A binder for this site on a putative HTH-type transcriptional regulator from Burkholderiaceae faces a mixed chemical problem. Nonpolar side chains, which favor burial, lie among charged groups that need partners if they are to give up their water.

Target sequence: MLMRQPGEFPGMEVVAKALQMTSRTLRRRLESEGTSFVAIVDDVRCSLATEYLKTTRMSTDDIAMLLGFSDPANLRRALKRWTGKGPGELRR

The starting design was an 86-residue minibinder with two helices facing the site: MSEEEKKERKGIREEMKYLKNRVKEYEKELAEAEKKLNEYFELVAETGPSGEQFQAMLKIAKQIIFYIVAIKKAKYVIRKLARKLQ

Computed backbone of the complex, before any changes:
């Protein structure tokens, strides 16, 4: 429902609508809680990358492209920051 | 068809089956999360959410975002795999 548009990560307005508030109100509440919309999207991207590494045969290149990383090196750095592990360790 | 091609096609079908099952699981989880969020809206309708209530609602919203994106991406991958079998 919230993301009927194919191929896109939800924008802030989609999340604000899900929470029945304006984008401005959501931004202020996130700031007061010590987080941001960017951090929320990064959490989701990390969770999905880990899921694809553990459950599919997709290459790191393909996963990076699917999730909007500019290249596999950026995906590797992001995974290291988020999980402490690289793609090989996560596939185990 | 070569033995290598038969093995590759079998792997593709297995991955598609797995992803289709994951989509069904995600759809169930999405419906549950949406129901929970609605229950929170009923609860906080008069006064708005406290800080604790907002954090719980935000956690549910993150789950909803995860499932929506996971469904879309899984369906995209399923379509790409299906093209390889044609």
């Amino acid at each position: 429902m919230l993301m009927r548009q194919p191929g896109e990560f939800p924008g802030m307005e989609v999340v604000a609508k899900a929470l029945q508030m304006t984008s401005r109100t959501l931004r202020r509440r996130l700031e007061s809680e010590g987080t941001s919309f960017v951090a929320i999207v990064d959490d989701v991207r990390c969770s999905l990358a880990t899921e694809y590494l553990k459950t599919t045969r997709m290459s790191t290149d393909d996963i990076a492209m699917l999730l909007g990383f500019s290249d596999p090196a950026n995906l590797r750095r992001a995974l290291k920051r988020w999980t402490g592990k690289g793609p090989g360790e996560l596939r185990r | 068809m070569s033995e290598e091609e038969k093995k590759e096609r079998k792997g593709i079908r297995e991955e598609m089956k797995y992803l289709k099952n994951r989509v069904k699981e995600y759809e169930k989880e999405l419906a549950e999360a949406e129901k929970k969020l609605n229950e929170y809206f009923e609860l906080v309708a008069e006064t708005g959410p406290s800080g604790e209530q907002f954090q719980a609602m935000l956690k549910i919203a993150k789950q909803i975002i995860f499932y929506i994106v996971a469904i879309k991406k899984a369906k995209y991958v399923i379509r790409k795999l299906a093209r390889k079998l044609q």

All structures and effects on binding described here were computed, not measured. Each design was compared with the reference, the best design up to that point, and its mutations were carried forward only if it became the new reference.

## Design 1: R22Q

Against the starting reference, R22Q was predicted to leave binding about the same. On the binder's first helix, R22 had formed a salt bridge with target E51, whereas glutamine found no lasting partner. The bridge seemed dispensable in this background, but R22 stayed.

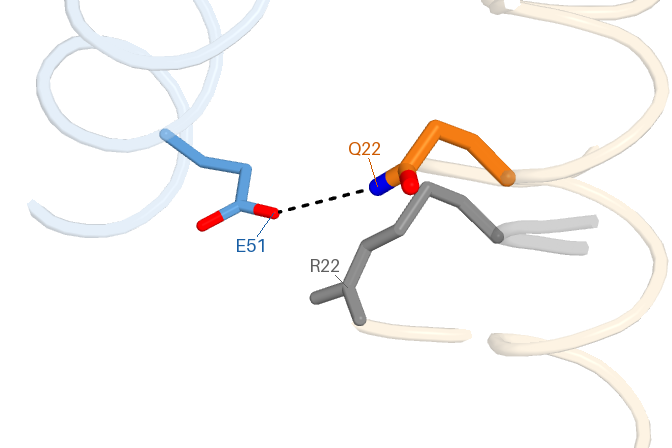
R22Q beside target E51, with the old side chain gray, the new one orange and the target's residues blue. Throughout, dashed lines are the polar contacts of just the one model drawn; the text goes by what most predictions agree on, which may be fewer bonds.

## Design 2: A61S+I64V

When A61S+I64V was introduced, predicted binding weakened. On the second helix, A61 had rested against target L19, while I64 made no consistent contact. The variant could not be placed reliably, so a polar serine being unwelcome beside leucine was only a possible explanation.

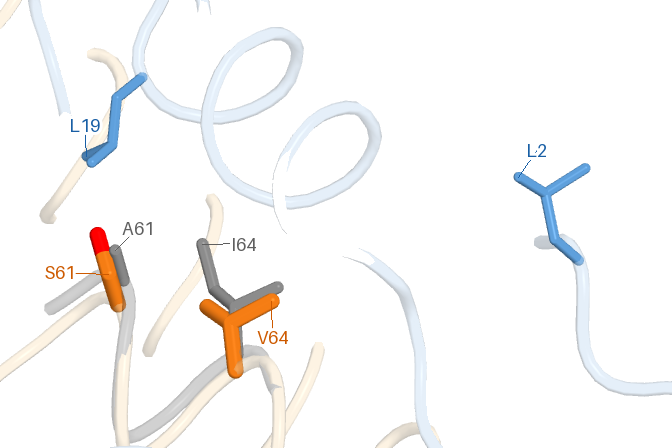
A61S+I64V with target L2 and L19.

## Design 3: E15D

Under E15D, modelled affinity rose, and this design became the reference. E15, on the first helix, had only grazed target T56, R57 and M58. Aspartate packed against T56 and hydrogen-bonded to the R57 backbone, suggesting that the shorter side chain held the same charge at a better distance. Binder Y18 also gained a hydrogen bond to target E51, and binder L19 and V77 met target Y52 and L66, respectively.

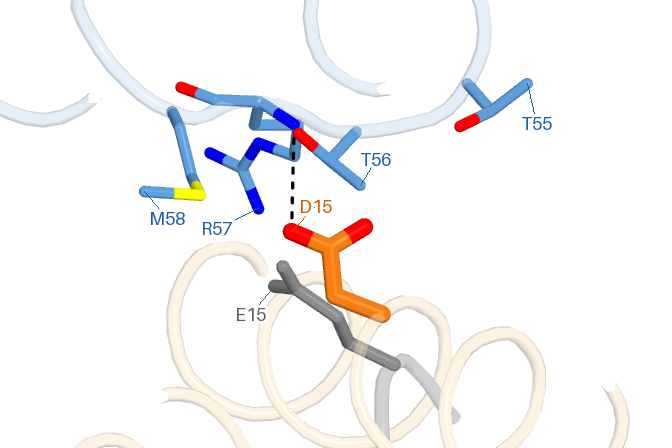
E15D with target T55, T56, R57 and M58.

## Design 4: E34W+K72S

E34W+K72S weakened predicted binding. Tryptophan reached target A18 from a first-helix position that had lacked a regular partner. On the second helix, K72 had brushed target Q5 and G7, and serine only brushed P6. These contacts did not explain the decline.

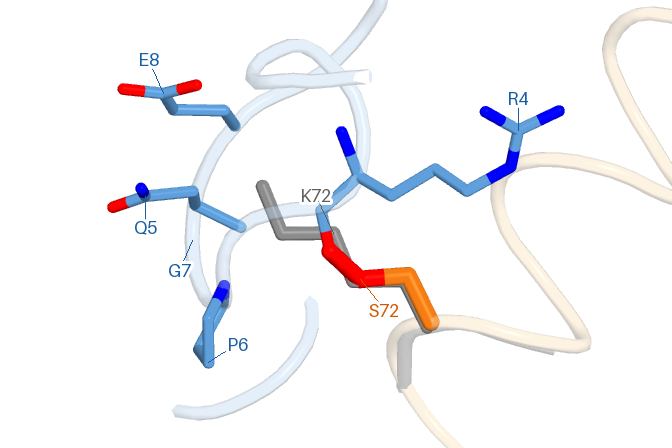
K72S with target residues R4 through E8.

## Design 5: Y18L+Q55H

Applied to the reference, Y18L+Q55H was predicted to be detrimental. Binder Y18 had hydrogen-bonded to target E51 and packed against T55; leucine, lacking the hydroxyl, lost the bond and scarcely reached T55. On the second helix, histidine preserved glutamine's hydrogen bond and packing with target E33. Y18L was thus the likelier cause, though it was not tested alone.

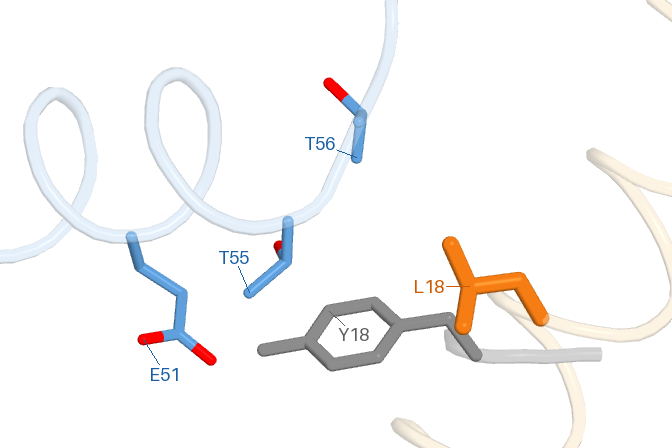
Y18L with target E51, T55 and T56.

## Design 6: R22D

The computed outcome of R22D was a less stable complex. The salt bridge to target E51 disappeared, as did the hydrogen bonds from binder D15 and Y18. An acid facing another acid may have shifted the first helix out of position.

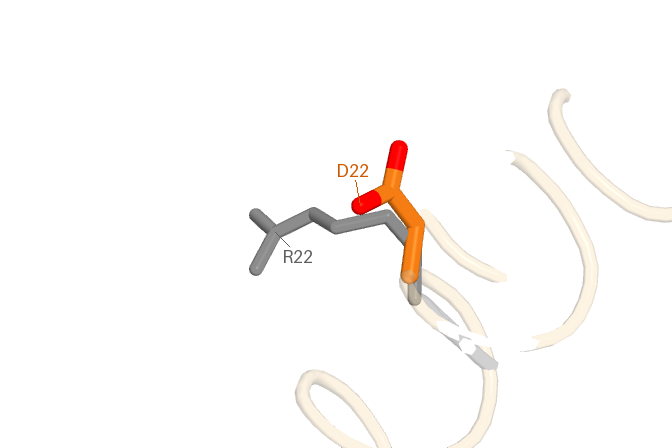
R22D, with the old binder laid onto the new pose and no target residue near enough to draw.

## Design 7: R22M

Against the reference, R22M was predicted to make a poorer binder. Methionine exchanged the salt bridge for faint contact with target E51 and Y52, and binder Y26 lost its hydrogen bond to E51. Since glutamine had been tolerated, this position may prefer a polar, nonacidic side chain, although glutamine was tested before E15D was present.

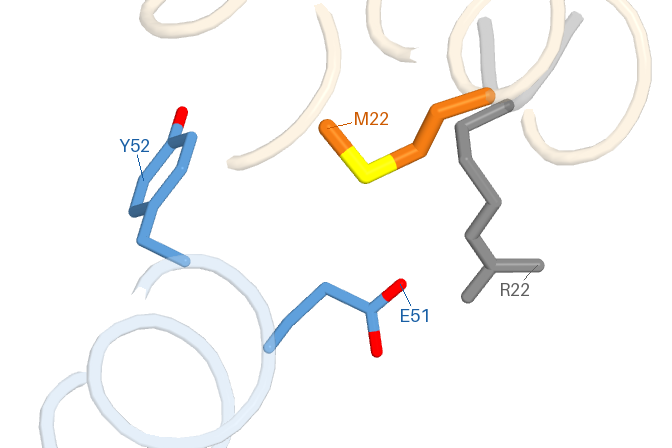
R22M with target E51 and Y52.

## Design 8: Q55N

When Q55N was introduced, predicted binding was essentially unchanged. The shorter amide kept the hydrogen bond to target E33 but no longer packed against it, suggesting that this packing contributed little.

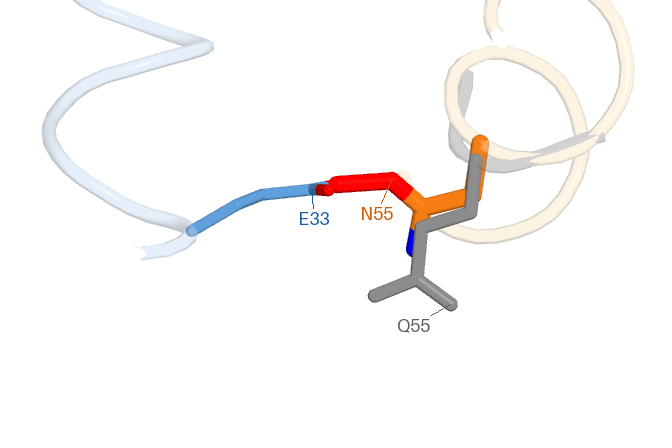
Q55N with target E33.

## Design 9: L19R+L58F

Under L19R+L58F, modelled affinity fell sharply. Binder position 19 traded packing against target Y52 for hydrogen bonds to T55, while binder D15 and Y18 lost theirs. On the second helix, phenylalanine kept leucine's contact with target L30 and added I40. Either the new charge or the added bulk could have disturbed the fit.

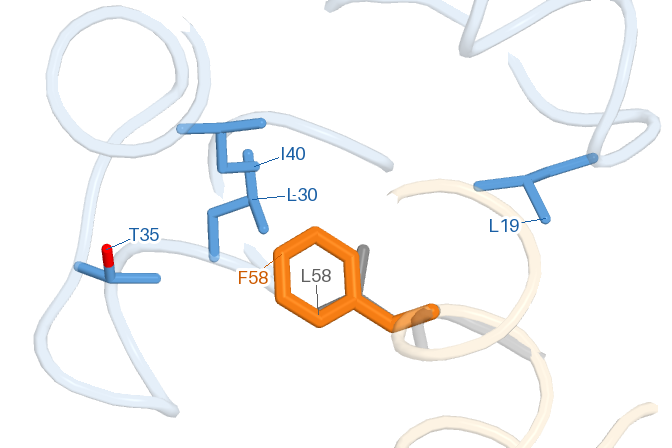
L58F with target L19, L30, T35 and I40.

## Design 10: L30K

L30K left predicted binding about where it was. Neither leucine nor lysine at this first-helix position engaged the target consistently, which probably explained why such different chemistry was tolerated.

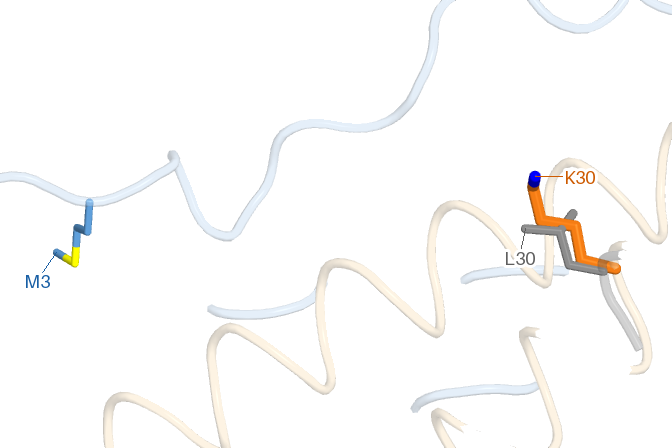
Binder mutation L30K with target M3.

## Design 11: F66W

Applied to the reference, F66W was predicted to harm binding. On the second helix, F66 had lain against target V44, S47 and L48. Tryptophan kept these contacts, reached E51 and hydrogen-bonded to S47. However, binder D15 lost its bond to the target R57 backbone, and binder L19 left target Y52. Accommodating the larger ring may have cost more elsewhere than it gained locally.

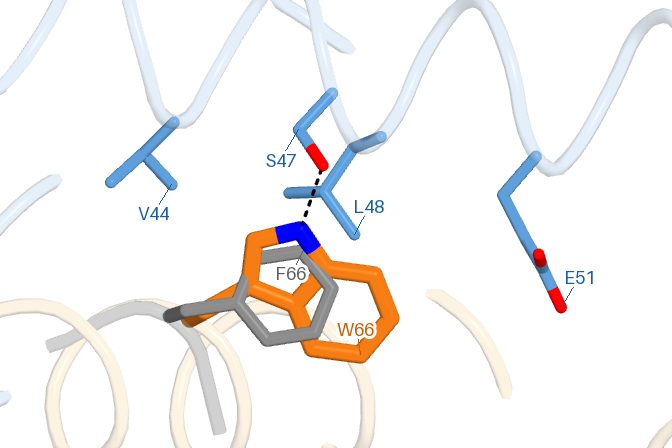
F66W with target V44, S47, L48 and E51.

## Design 12: Q55G

The computed outcome of Q55G was a complex of similar stability. Glycine gave up the hydrogen bond and nearly all contact with target E33, while binder D15 gained a salt bridge to target R57. Glutamine's contribution was apparently small or readily offset.

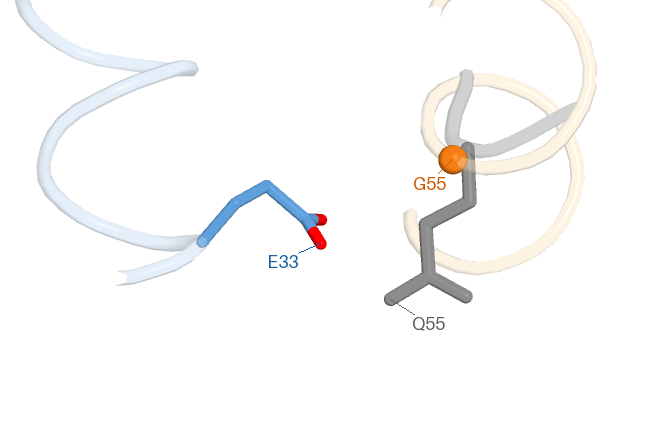
Q55G with target E33.

## Design 13: Q55R+M57L

Q55R+M57L was predicted to make a better binder, and it became the reference. Arginine replaced the neutral hydrogen bond to target E33 with a salt bridge, while binder position 57 only skimmed target L19 before and after. The backbone of binder loop residues P49 and S50 gained hydrogen bonds to target R29, as did that of binder A74 to target Y52. Charge pairing was a plausible cause, but this design could not separate the mutations.

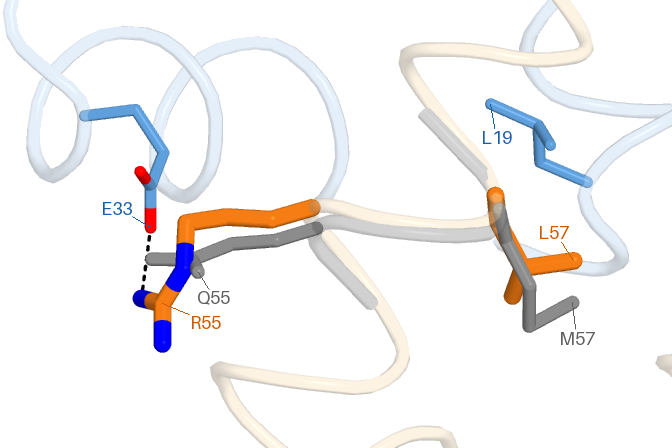
Q55R+M57L with target L19 and E33.

## Design 14: L58Y

When L58Y was introduced, predicted binding weakened greatly. Like phenylalanine earlier, tyrosine kept the contact with target L30 and extended to I40, which binder K62 now no longer touched. Both designs with a ring here fared badly, suggesting a space better shaped for leucine.

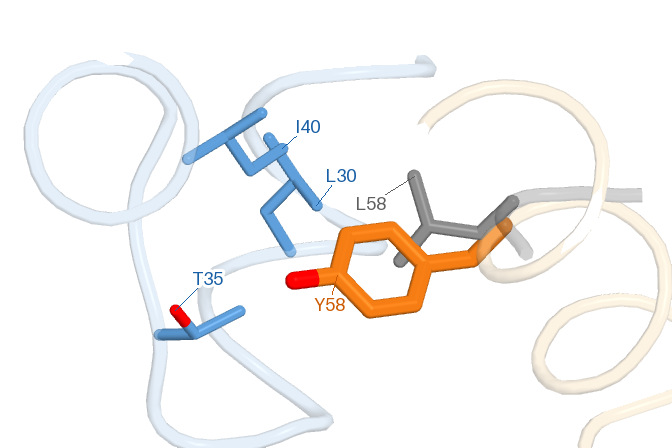
L58Y with target L30, T35 and I40.

## Design 15: L58A+I65Q

Under L58A+I65Q, modelled affinity dropped steeply. Binder L58 had packed against target L30, and I65, further along the second helix, against target P10 and V15. No trustworthy pose emerged, so the new contacts were unknown. Shrinking one nonpolar side chain and making the other polar plausibly undermined the hydrophobic center of the interface.

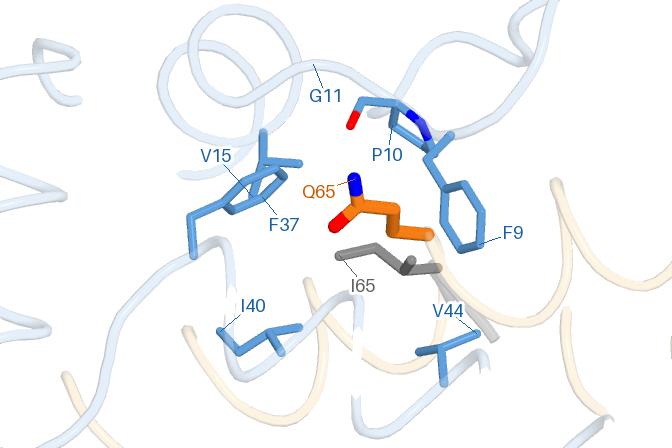
I65Q, with the variant laid onto the earlier design's pose, among target F9, P10, G11, V15, F37, I40 and V44.

## Design 16: F41N+F66Y

F41N+F66Y strengthened predicted binding and became the reference. On the first helix, F41 had packed against target L19 and Q20; asparagine kept the Q20 contact and hydrogen-bonded to the A18 backbone. Binder Y66 retained phenylalanine's packing with target V44, S47 and L48 and added a hydrogen bond to E51. Each mutation supplied a polar contact, and either or both may have helped.

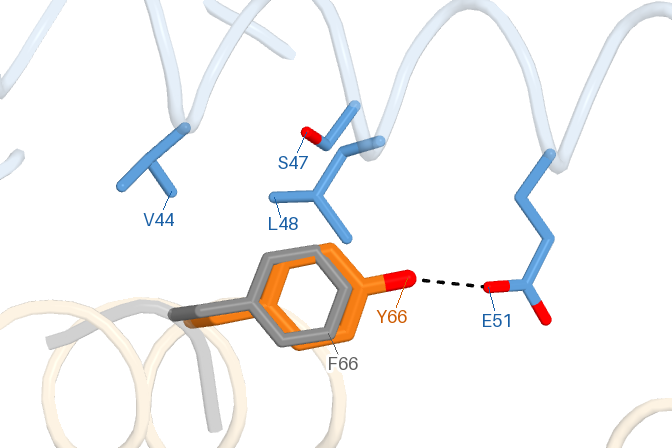
F66Y with target V44, S47, L48 and E51.

## Design 17: L57M

Applied to the reference, L57M was predicted to be neutral, so L57 stayed. Both side chains packed against target L19. Because this reversal cost nothing evident, Q55R was the more likely source of the earlier gain from Q55R+M57L.

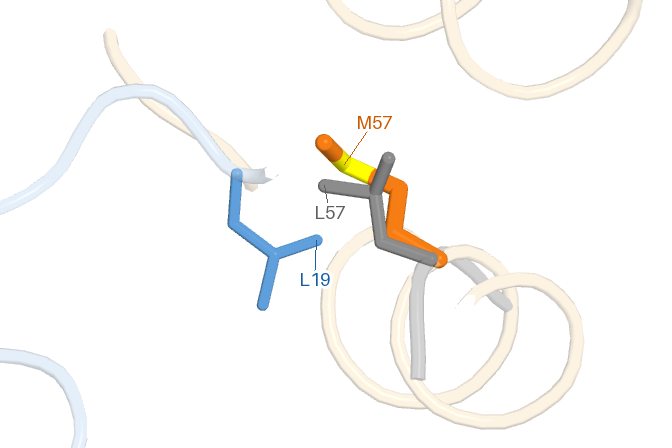
L57M with target L19.

## Design 18: E34K

The computed outcome of E34K was essentially unchanged stability. Neither glutamate nor lysine held a target contact from this first-helix position, so the sign of its charge appeared to matter little.

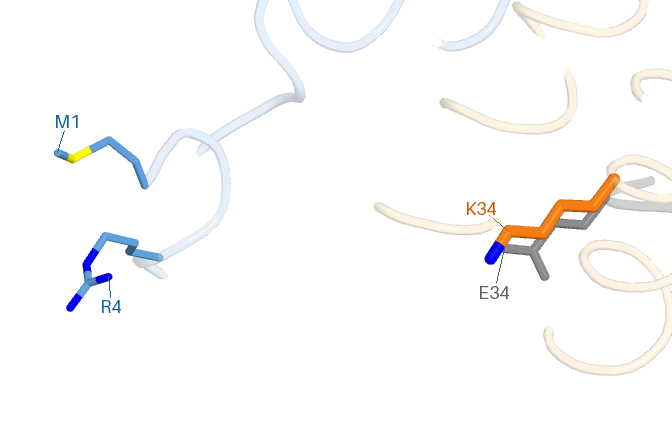
E34K with target M1 and R4.

## Design 19: I65Y

Against the reference, I65Y was predicted to make a far better binder, and it was kept. Isoleucine had touched target P10, V15 and V44. Tyrosine retained these, extended to V14, F37, I40 and V41, and hydrogen-bonded to the P10 backbone. Its ring appeared to fill a roomy nonpolar pocket that also offered a partner for its hydroxyl, outweighing some packing lost by binder F54, L57 and L58.

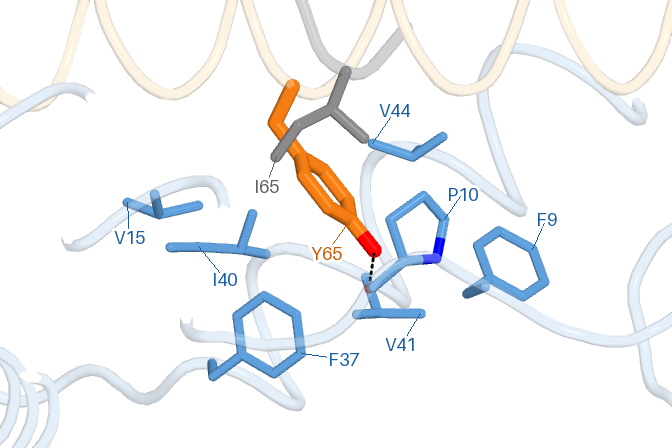
I65Y with target F9, P10, V15, F37, I40, V41 and V44.

## The resulting binder

Design 19 was the best overall, with a confidently modelled interface and far better predicted binding than the start. It carried E15D+F41N+Q55R+M57L+I65Y+F66Y.

Final sequence: MSEEEKKERKGIREDMKYLKNRVKEYEKELAEAEKKLNEYNELVAETGPSGEQFRALLKIAKQIYYYIVAIKKAKYVIRKLARKLQ

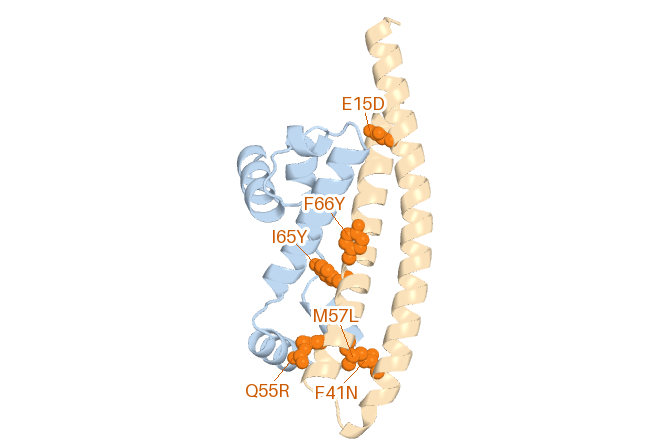
The whole final complex, with the target pale blue, the binder pale orange and side chains that differ from the start as orange spheres.

The predictions favored a hydrophobic center on the binder's second helix, with each side chain sized to its place: tyrosine at 65 in the pocket around target V15 and F37, leucine at 58 against target L30, and probably alanine at 61 against target L19. Position 66 suited phenylalanine or tyrosine over target V44 and L48, although the tyrosine's hydrogen bond to E51 was not seen in the final model.

Around that center, they favored well-placed polar partners: a short acid at 15 for the target's T56 and R57, arginine at 55 for target E33, and Y18, R22 and Y26 gathered around target E51. Asparagine at 41 was supported only in combination with F66Y, while binder positions 30 and 34 accepted lysine without benefit.

They argued against aromatic rings at 58, tryptophan at 66, and aspartate or methionine at 22. Paired mutations also cast doubt on replacing binder Y18 or L19, or stripping nonpolar surface from 58 and 65. Added contacts alone did not ensure better predicted binding, and extra bulk was favored where the target appeared to offer both room and matching chemistry.